# A three-helix minibinder against phosphoglycolate phosphatase

The target, phosphoglycolate phosphatase from Fibrobacter sp.: MLPELDKVKGIIFDLDGTLYRMRWYMRPFLIIMLFPHIIRLPRFLKIRGRYAGVNLESSAALYQEVVKQLAPIEKKTEETLLHWIDKHFYRAFVDVMFFLRNSRPHLNKTLQMLKRHGIKLAVLSDYDRIPERLDKLKIDKSVFSTMTSSESFGALKPSPVPFKKIASDWNLDPSEVIVIGDREDTDGEGARRAGMHFIHIVENPVKSNKNSMLWKDAIKYLSF

The starting binder, 63 residues long: SGAEAEEDRRILIIQYRMQKAPTIEAIRRGDSPELVQARKDFLNAIYRAIEANDPQVLLDYLN

Here is the predicted structure of the unmutated complex.
């Protein structure tokens, strides 16, 4: 059961699929923009995904595990693959955000209103470069006290570590925090493990269930 | 819907234009014929999706 909004002191937003609407072209465009490394992208994402929920305690540890597995498959050095992730994967991922701008109606107005009412706001994404990606998306990043990635902790969602760290930095009890995200298995489970509330953003009408709602209904809930 | 289909077509046109420059640069740089042809094939797949007004044409090509 969701708390009354006046009892909410912090909101943690997922980025991908939440602060923008996931579209059919995102993966195809990433593949095209990462040419000639068409097969490397899905291999990278699959290997990285194996560490969902595991706390490796640092970004360096996470990416060392990832490139250790990827390098033999790609027949490249670990250093070459770290460079590819840092310079090529992330450049394409930031650039593709351009196509996804303005896909969440009333987002900036809602975020600004929440901040004016004293609610602490954060972005927590499994992927980094969050300020740059928010700029490409035309999202007002000035409202967020925290813009961080779970990969910077080496603790991909649904690990509760990044969620708990944000609440601790805010000096808030987890019951005063809502996580808003598009995936139950990452955002929802991470919120549950951290003792926080969860709003599940969906794109199609669902039966009237607890915490799943369309973006327009989430906006209504987040109104004073 | 008609508005979503128009937006999808516009987005495909933008990606098509974005991929022209890397293709021209690959030719100027003297990249292998295989790499140049692969870039041309991507351009053509995007173009065919635009022409058909059907993004599935591009998705099918990339699978």
């Amino acid at each position: 059961m969701l708390p009354e909004l006046d009892k909410v002191k912090g909101i943690i937003f997922d980025l991908d699929g939440t602060l923008y609407r996931m579209r059919w072209y995102m993966r195809p465009f990433l593949i095209i923009m990462l040419f000639p490394h068409i097969i490397r992208l899905p291999r990278f994402l699959k290997i990285r995904g194996r560490y969902a929920g595991v706390n490796l305690e640092s970004s360096a540890a996470l990416y060392q595990e990832v490139v250790k597995q990827l390098a033999p498959i790609e027949k490249k050095t670990e250093e070459t693959l770290l460079h590819w992730i840092d310079k090529h994967f992330y450049r394409a991922f930031v650039d593709v955000m351009f196509f996804l701008r303005n896909s969440r109606p009333h987002l900036n107005k809602t975020l600004q209103m929440l901040k004016r009412h004293g609610i602490k706001l954060a972005v927590l994404s499994d992927y980094d470069r969050i300020p740059e990606r928010l700029d490409k998306l035309k999202i007002d990043k000035s409202v967020f006290s925290t813009m961080t990635s779970s990969e910077s902790f080496g603790a991909l969602k649904p690990s509760p570590v990044p969620f708990k760290k944000i609440a601790s930095d805010w000096n808030l009890d987890p019951s005063e925090v809502i996580v808003i995200g598009d995936r139950e298995d990452t955002d929802g489970e991470g919120a549950r493990r951290a003792g926080m509330h969860f709003i599940h953003i969906v794109e199609n009408p669902v039966k009237s269930n607890k915490n799943s709602m369309l973006w327009k209904d989430a906006i209504k809930y987040l109104s004073f | 819907s008609g508005a979503e289909a128009e937006e999808d077509r516009r987005i495909l046109i933008i990606q098509y234009r974005m991929q022209k420059a890397p293709t021209i640069e690959a030719i100027r740089r003297g990249d292998s014929p295989e790499l140049v042809q692969a870039r041309k094939d991507f351009l053509n797949a995007i173009y065919r999706a635009i022409e058909a007004n059907d993004p599935q044409v591009l998705l099918d090509y990339l699978n």

The site was a largely hydrophobic stretch of the target, with Y25, P28, F29, I31, I32 and F99 in helices, W24, F35 and P36 in loops, and arginines nearby. Binder helix 1 lay along W24, F29 and F99, helix 2 faced F35, and helix 3 covered W24, P28 and I32. The structures and outcomes described here were all computed, and none was measured. Each variant was built on the running best, initially the starting binder, and compared with it.

## Around target F35 and W24

The first variant combined I14L and L35M. Binder I14 had rested on target F99, and L35 on target F35. Predicted affinity was essentially unchanged, and the starting binder remained the running best. L14 still met F99, while M35 touched both F35 and P36. Each change exchanged one hydrophobic side chain for another of similar size, which probably explains the tolerance.

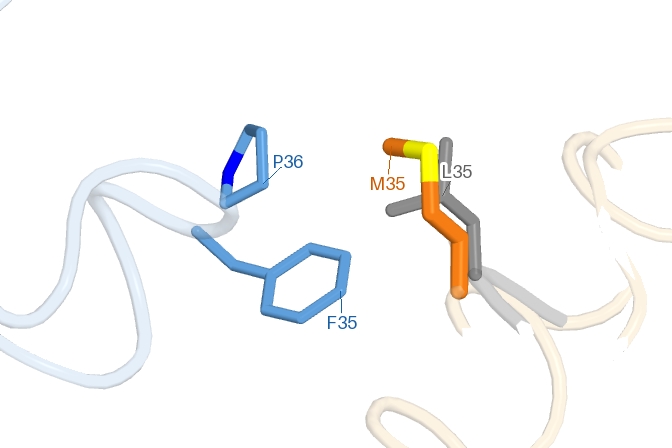
L35M beside target F35 and P36, with the old side chain in gray, the new one in orange and target residues in blue. These views use one predicted model apiece and draw its polar contacts as dashes; the text counts only contacts that most of the models share.

Next came D8E with P55S. Binder D8 had formed a salt bridge with target R23 and a hydrogen bond with target W24, and both D8 and P55 lay against that tryptophan. The pair was predicted to impair binding severely and was dropped. No reliable placement of the binder emerged. A longer acid and a small polar serine may each have disturbed the fit around W24, but their effects could not be separated.

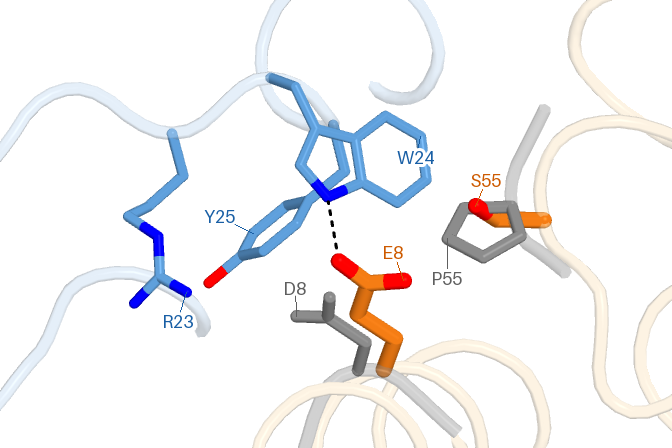
D8E and P55S with target R23, W24 and Y25.

P55W changed only the helix 3 proline that touched target W24. Predicted affinity fell steeply, so proline stayed. The model could not dock this variant with confidence. A bulky indole may not have fitted where the compact proline ring sat, or the helix may have needed proline's rigid backbone.

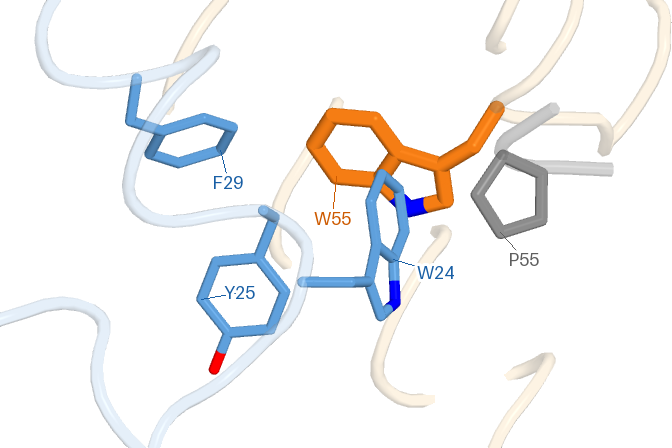
P55W with target W24, Y25 and F29.

## Helix 1 and neighboring contacts

A3D and Q15N were made together. Binder A3 had no lasting contact with the target, while Q15 lay against target F29. This variant was predicted to stabilize the complex and became the running best. D3 also stayed clear of the target, and N15 touched I32. Binder I14 and M18 now met F29 and I11 reached W24, while I11 and I14 left F99 and D8 lost its salt bridge. The shorter amide may have let helix 1 settle differently, although a negative charge near a helix's N-terminus can also steady the helix.

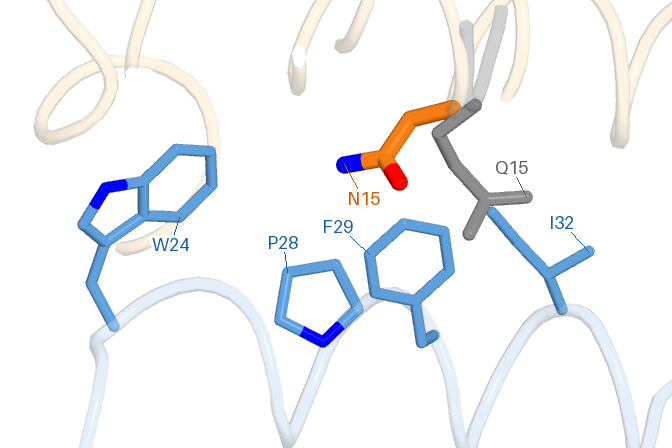
Q15N with target W24, P28, F29 and I32, the old binder overlaid on the new pose.

The following variant carried D8N and P22Y. Binder D8 still touched and hydrogen-bonded to target W24, whereas P22 had no consistent partner. Predicted affinity increased, and both changes were carried forward. N8 preserved both interactions with W24, and Y22 added a contact with target I32, although binder E4 lost its salt bridge to target R21. The gain could have come from covering more hydrophobic surface, removing a proline from a helix, or neutralizing an acid that no longer paired with R23.

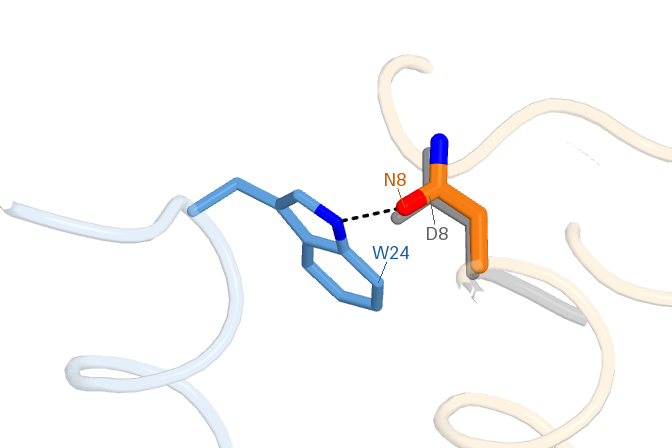
D8N beside target W24.

N15Y was paired with A38I. By then binder N15 touched target F29 and I32, and A38 touched target F35. The predicted stability of the complex hardly moved, and neither change was kept. Y15 spread across target Y25, P28, F29 and I32 and hydrogen-bonded to the Y25 backbone, while I38 stayed on F35. Binder I11 and I14 both lost F29, so the new contacts may simply have replaced old ones.

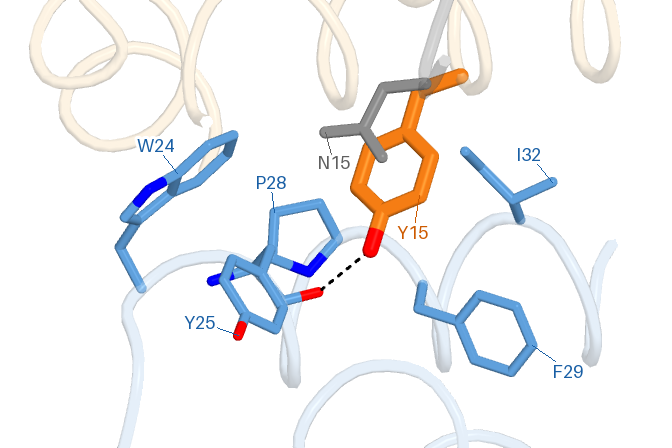
N15Y among target W24, Y25, P28, F29 and I32.

I14E and R39M altered two binder residues that lay against target phenylalanines, I14 on F29 and R39 on F35. Together they were predicted to destabilize the complex greatly, and the running best stood. The binder's position became uncertain. Putting a carboxylate against an aromatic face seemed the likelier cause, since burying a charge is costly, but neither change was tested alone.

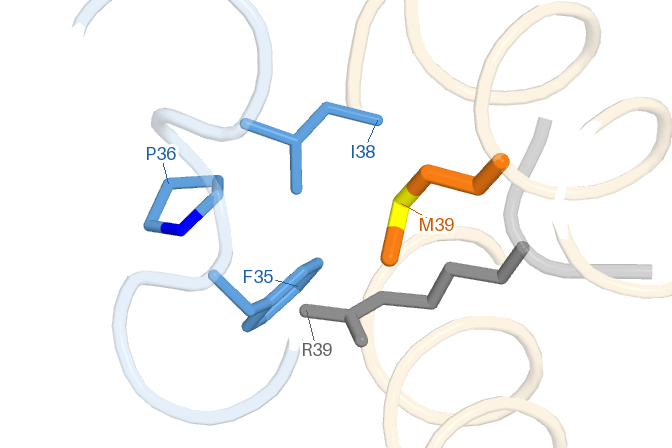
R39M with target F35, P36 and I38.

## Helix 3 and the surface around target W24 and P28

Another variant joined N8L to L62Y. Binder N8 had hydrogen-bonded to target W24. L62 had nestled against target P28 and I31, with a backbone hydrogen bond to R27. A large drop in predicted affinity followed, and the pair was discarded. No trustworthy complex was obtained. Leucine's side chain cannot make the hydrogen bond that asparagine did, and tyrosine may have crowded the space at position 62, so either change could have been responsible.

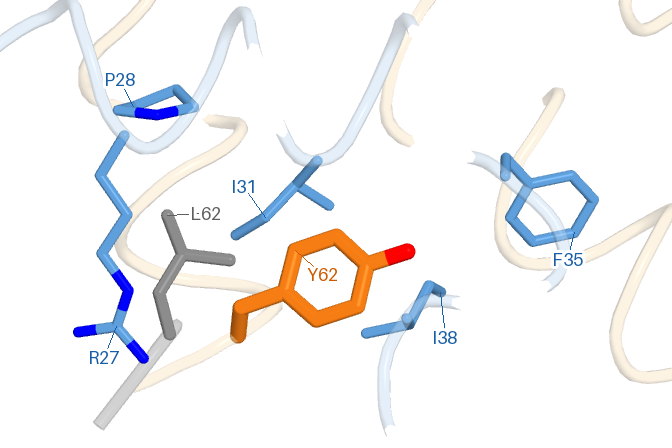
L62Y with target R27, P28, I31, F35 and I38.

P55A placed a small side chain where the binder's proline met target W24. On its own, it was predicted to impair binding greatly, and P55 was retained. Again the binder found no well-defined position. Alanine had now fared like tryptophan and the serine-containing pair, so excess bulk could not be the whole explanation. Proline probably supplied a particular fit against W24, a backbone shape for helix 3, or both.

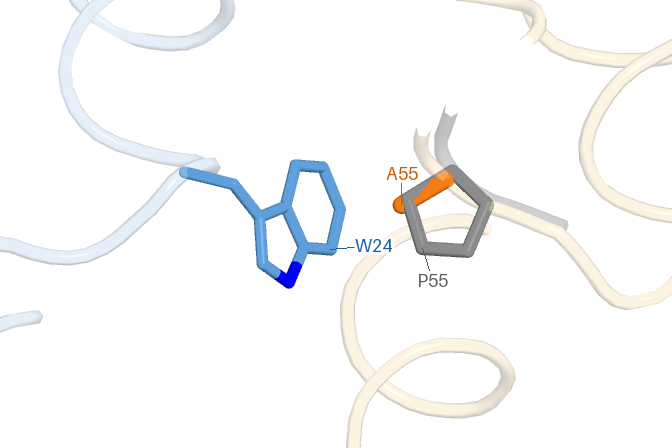
P55A beside target W24, the variant overlaid on the earlier design's pose.

N15A and L62K changed the binder residues touching target F29 and I32, and target P28 and I31, respectively. Predicted affinity decreased sharply, leaving the running best in place. The modelled arrangement was too uncertain to yield contacts. Alanine may have left a gap, while lysine would have brought a positive charge to a hydrophobic patch beside target R27.

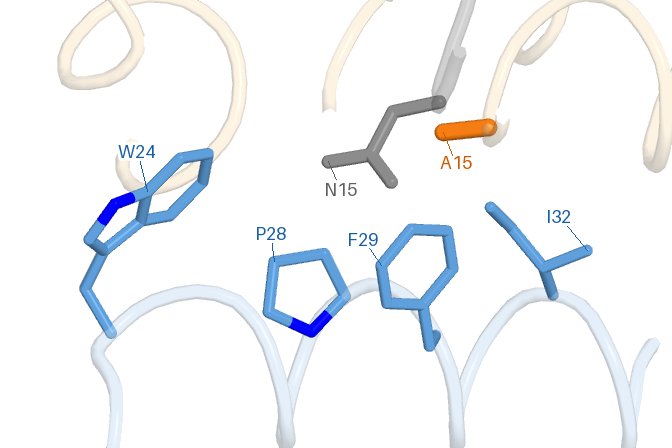
N15A with target W24, P28, F29 and I32.

## The helical face around target F29 and I32

N15F was a single change to the binder asparagine lying on target F29 and I32. It was predicted to improve binding and gave a new running best. F15 covered target Y25, P28, F29 and I32. Binder I14 traded F29 for F99, I11 also left F29, and Y22 reached target M33. A flat, nonpolar ring apparently suited this hydrophobic surface. Tyrosine had covered the same residues without a gain, perhaps because of its hydroxyl or the accompanying A38I.

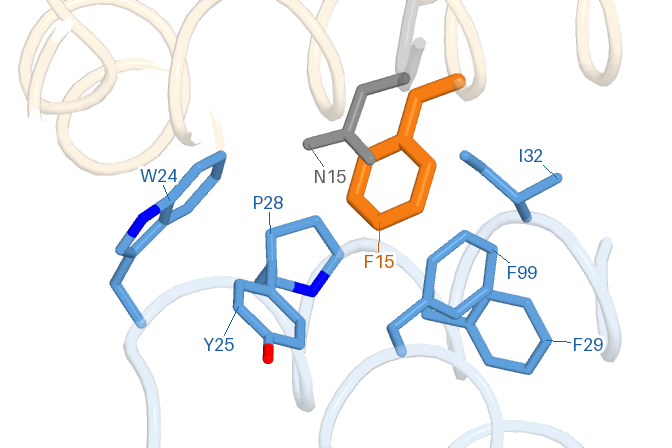
N15F among target W24, Y25, P28, F29, I32 and F99.

F42L and L59F were then tried together. Binder F42 had rested on target I31 and I32, and L59 on target W24 and P28. The variant was predicted to destabilize the complex substantially and was set aside. F59 kept the same partners, but L42 touched only F35. Binder F15 lost Y25 and P28 and I11 lost W24, although helix 1 gained contacts with F29, M33 and F99. Less bulk at one position and more at the other may have shifted how the helices sat.

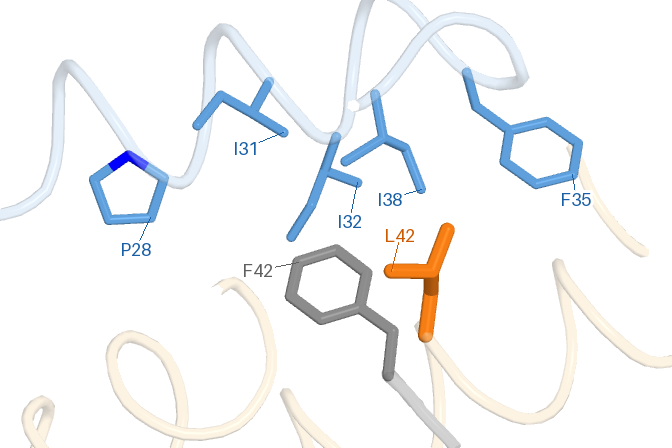
F42L with target P28, I31, I32, F35 and I38.

F15Q restored the binder's original glutamine in place of the ring covering target Y25, P28, F29 and I32. Predicted affinity decreased greatly, so F15 stayed. No dependable binding mode was found. A flexible, polar side chain presumably could not replace the ring's hydrophobic contacts. Glutamine had touched F29 in the starting binder, so its effect may also have depended on the other changes made since.

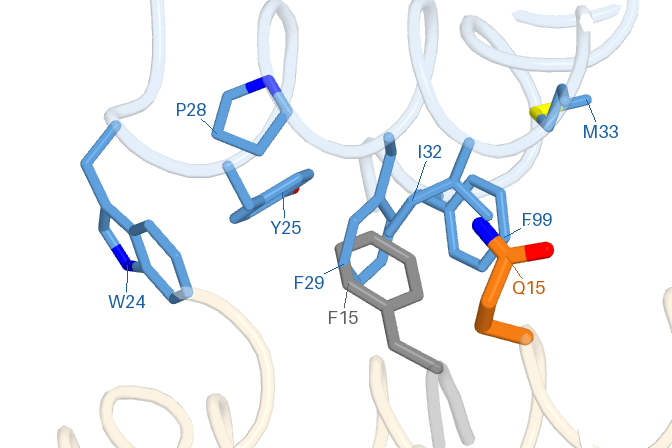
F15Q with target W24, Y25, P28, F29, I32, M33 and F99.

F15W put a larger ring at the same binder position, facing the same four target residues. This change was predicted to impair binding heavily and was not adopted. W15 hydrogen-bonded to the target Y25 backbone and touched Y25, F29, I32 and F99, but it missed P28, and binder I14 lost F99. The indole may have been too large to seat well, though the contacts alone did not explain so large a loss.

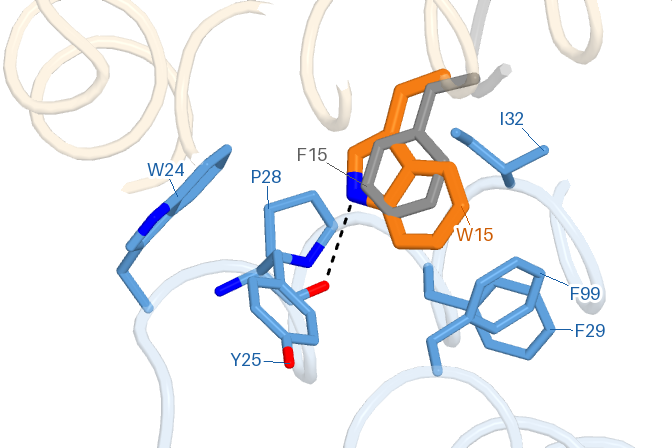
F15W among target W24, Y25, P28, F29, I32 and F99.

F42A came with N63Q. Binder F42 had lain on target I31 and I32, while the terminal N63 only grazed target R27. Predicted affinity decreased, and the running best was unchanged. The binder shifted, with A42 touching F35 and Q63 making no steady contact. Binder I11 and L12 moved from W24 to F29, and F15 exchanged Y25 for M33. Both variants with a smaller residue 42 had lost its contacts with I31 and I32, suggesting that the phenyl ring helped position the binder, although neither isolated that change.

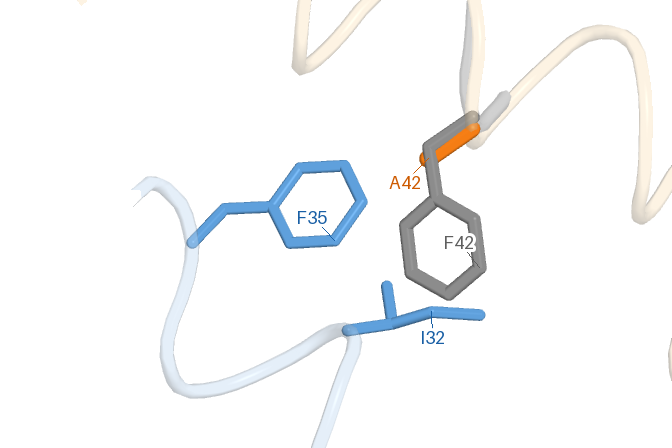
F42A with target I32 and F35, the old binder overlaid on the new pose.

## Helix 2 and the target's F35 loop

L35M and R39M were combined on helix 2, where binder L35 now touched target P36 and R39 touched target F35. The pair was predicted to stabilize the complex and became the running best. M35 reached both F35 and P36, and M39 stayed on F35. Flexible, uncharged methionines plausibly fitted this hydrophobic loop well, though neither could be credited alone. The result also pointed toward I14E as the problem in the earlier variant containing R39M.

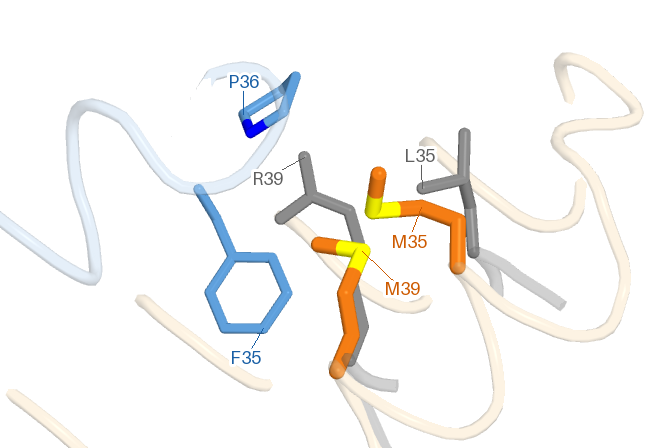
L35M and R39M against target F35 and P36.

## What the target wants from a binder

That variant was the overall best: SGDEAEENRRILIIFYRMQKAYTIEAIRRGDSPEMVQAMKDFLNAIYRAIEANDPQVLLDYLN

It carried A3D, D8N, Q15F, P22Y, L35M and R39M. Its interface was modelled with confidence, and its predicted affinity was far higher than the starting binder's.

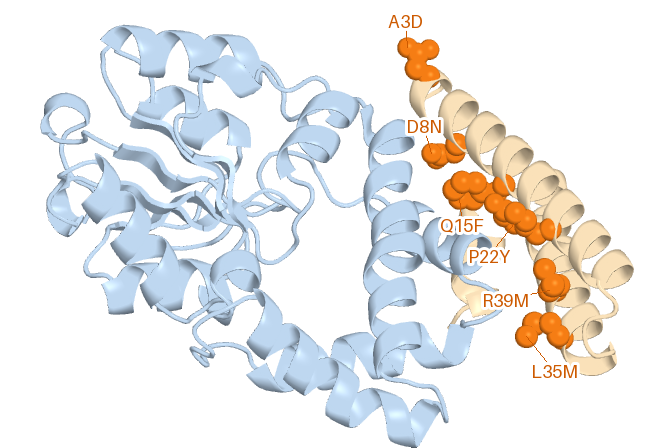
The whole final complex, with the target pale blue, the binder pale orange and side chains that differ from the start as orange spheres.

The predictions favored broad hydrophobic coverage by side chains of the right size. Binder position 15 did best with phenylalanine, which in the final complex touched target Y25, P28, F29, I32 and F99. Target I32 was also covered by binder M18, Y22 and F42. Around target W24, the predictions favored proline at 55 and a short hydrogen-bonding residue such as asparagine at 8, supported by aliphatic residues at 11, 12 and 59. Leucine at 62 suited target P28 and I31, a hydrophobic residue at 14 suited F99, and methionines at 35 and 39 suited the F35 loop.

The clearest things to avoid, according to the predictions, were replacing P55 and exchanging F15 for glutamine or tryptophan. Paired changes also argued, less conclusively, against a charge at 14 or 62, tyrosine at 62, glutamate or leucine at 8, phenylalanine at 59 and a smaller side chain at 42.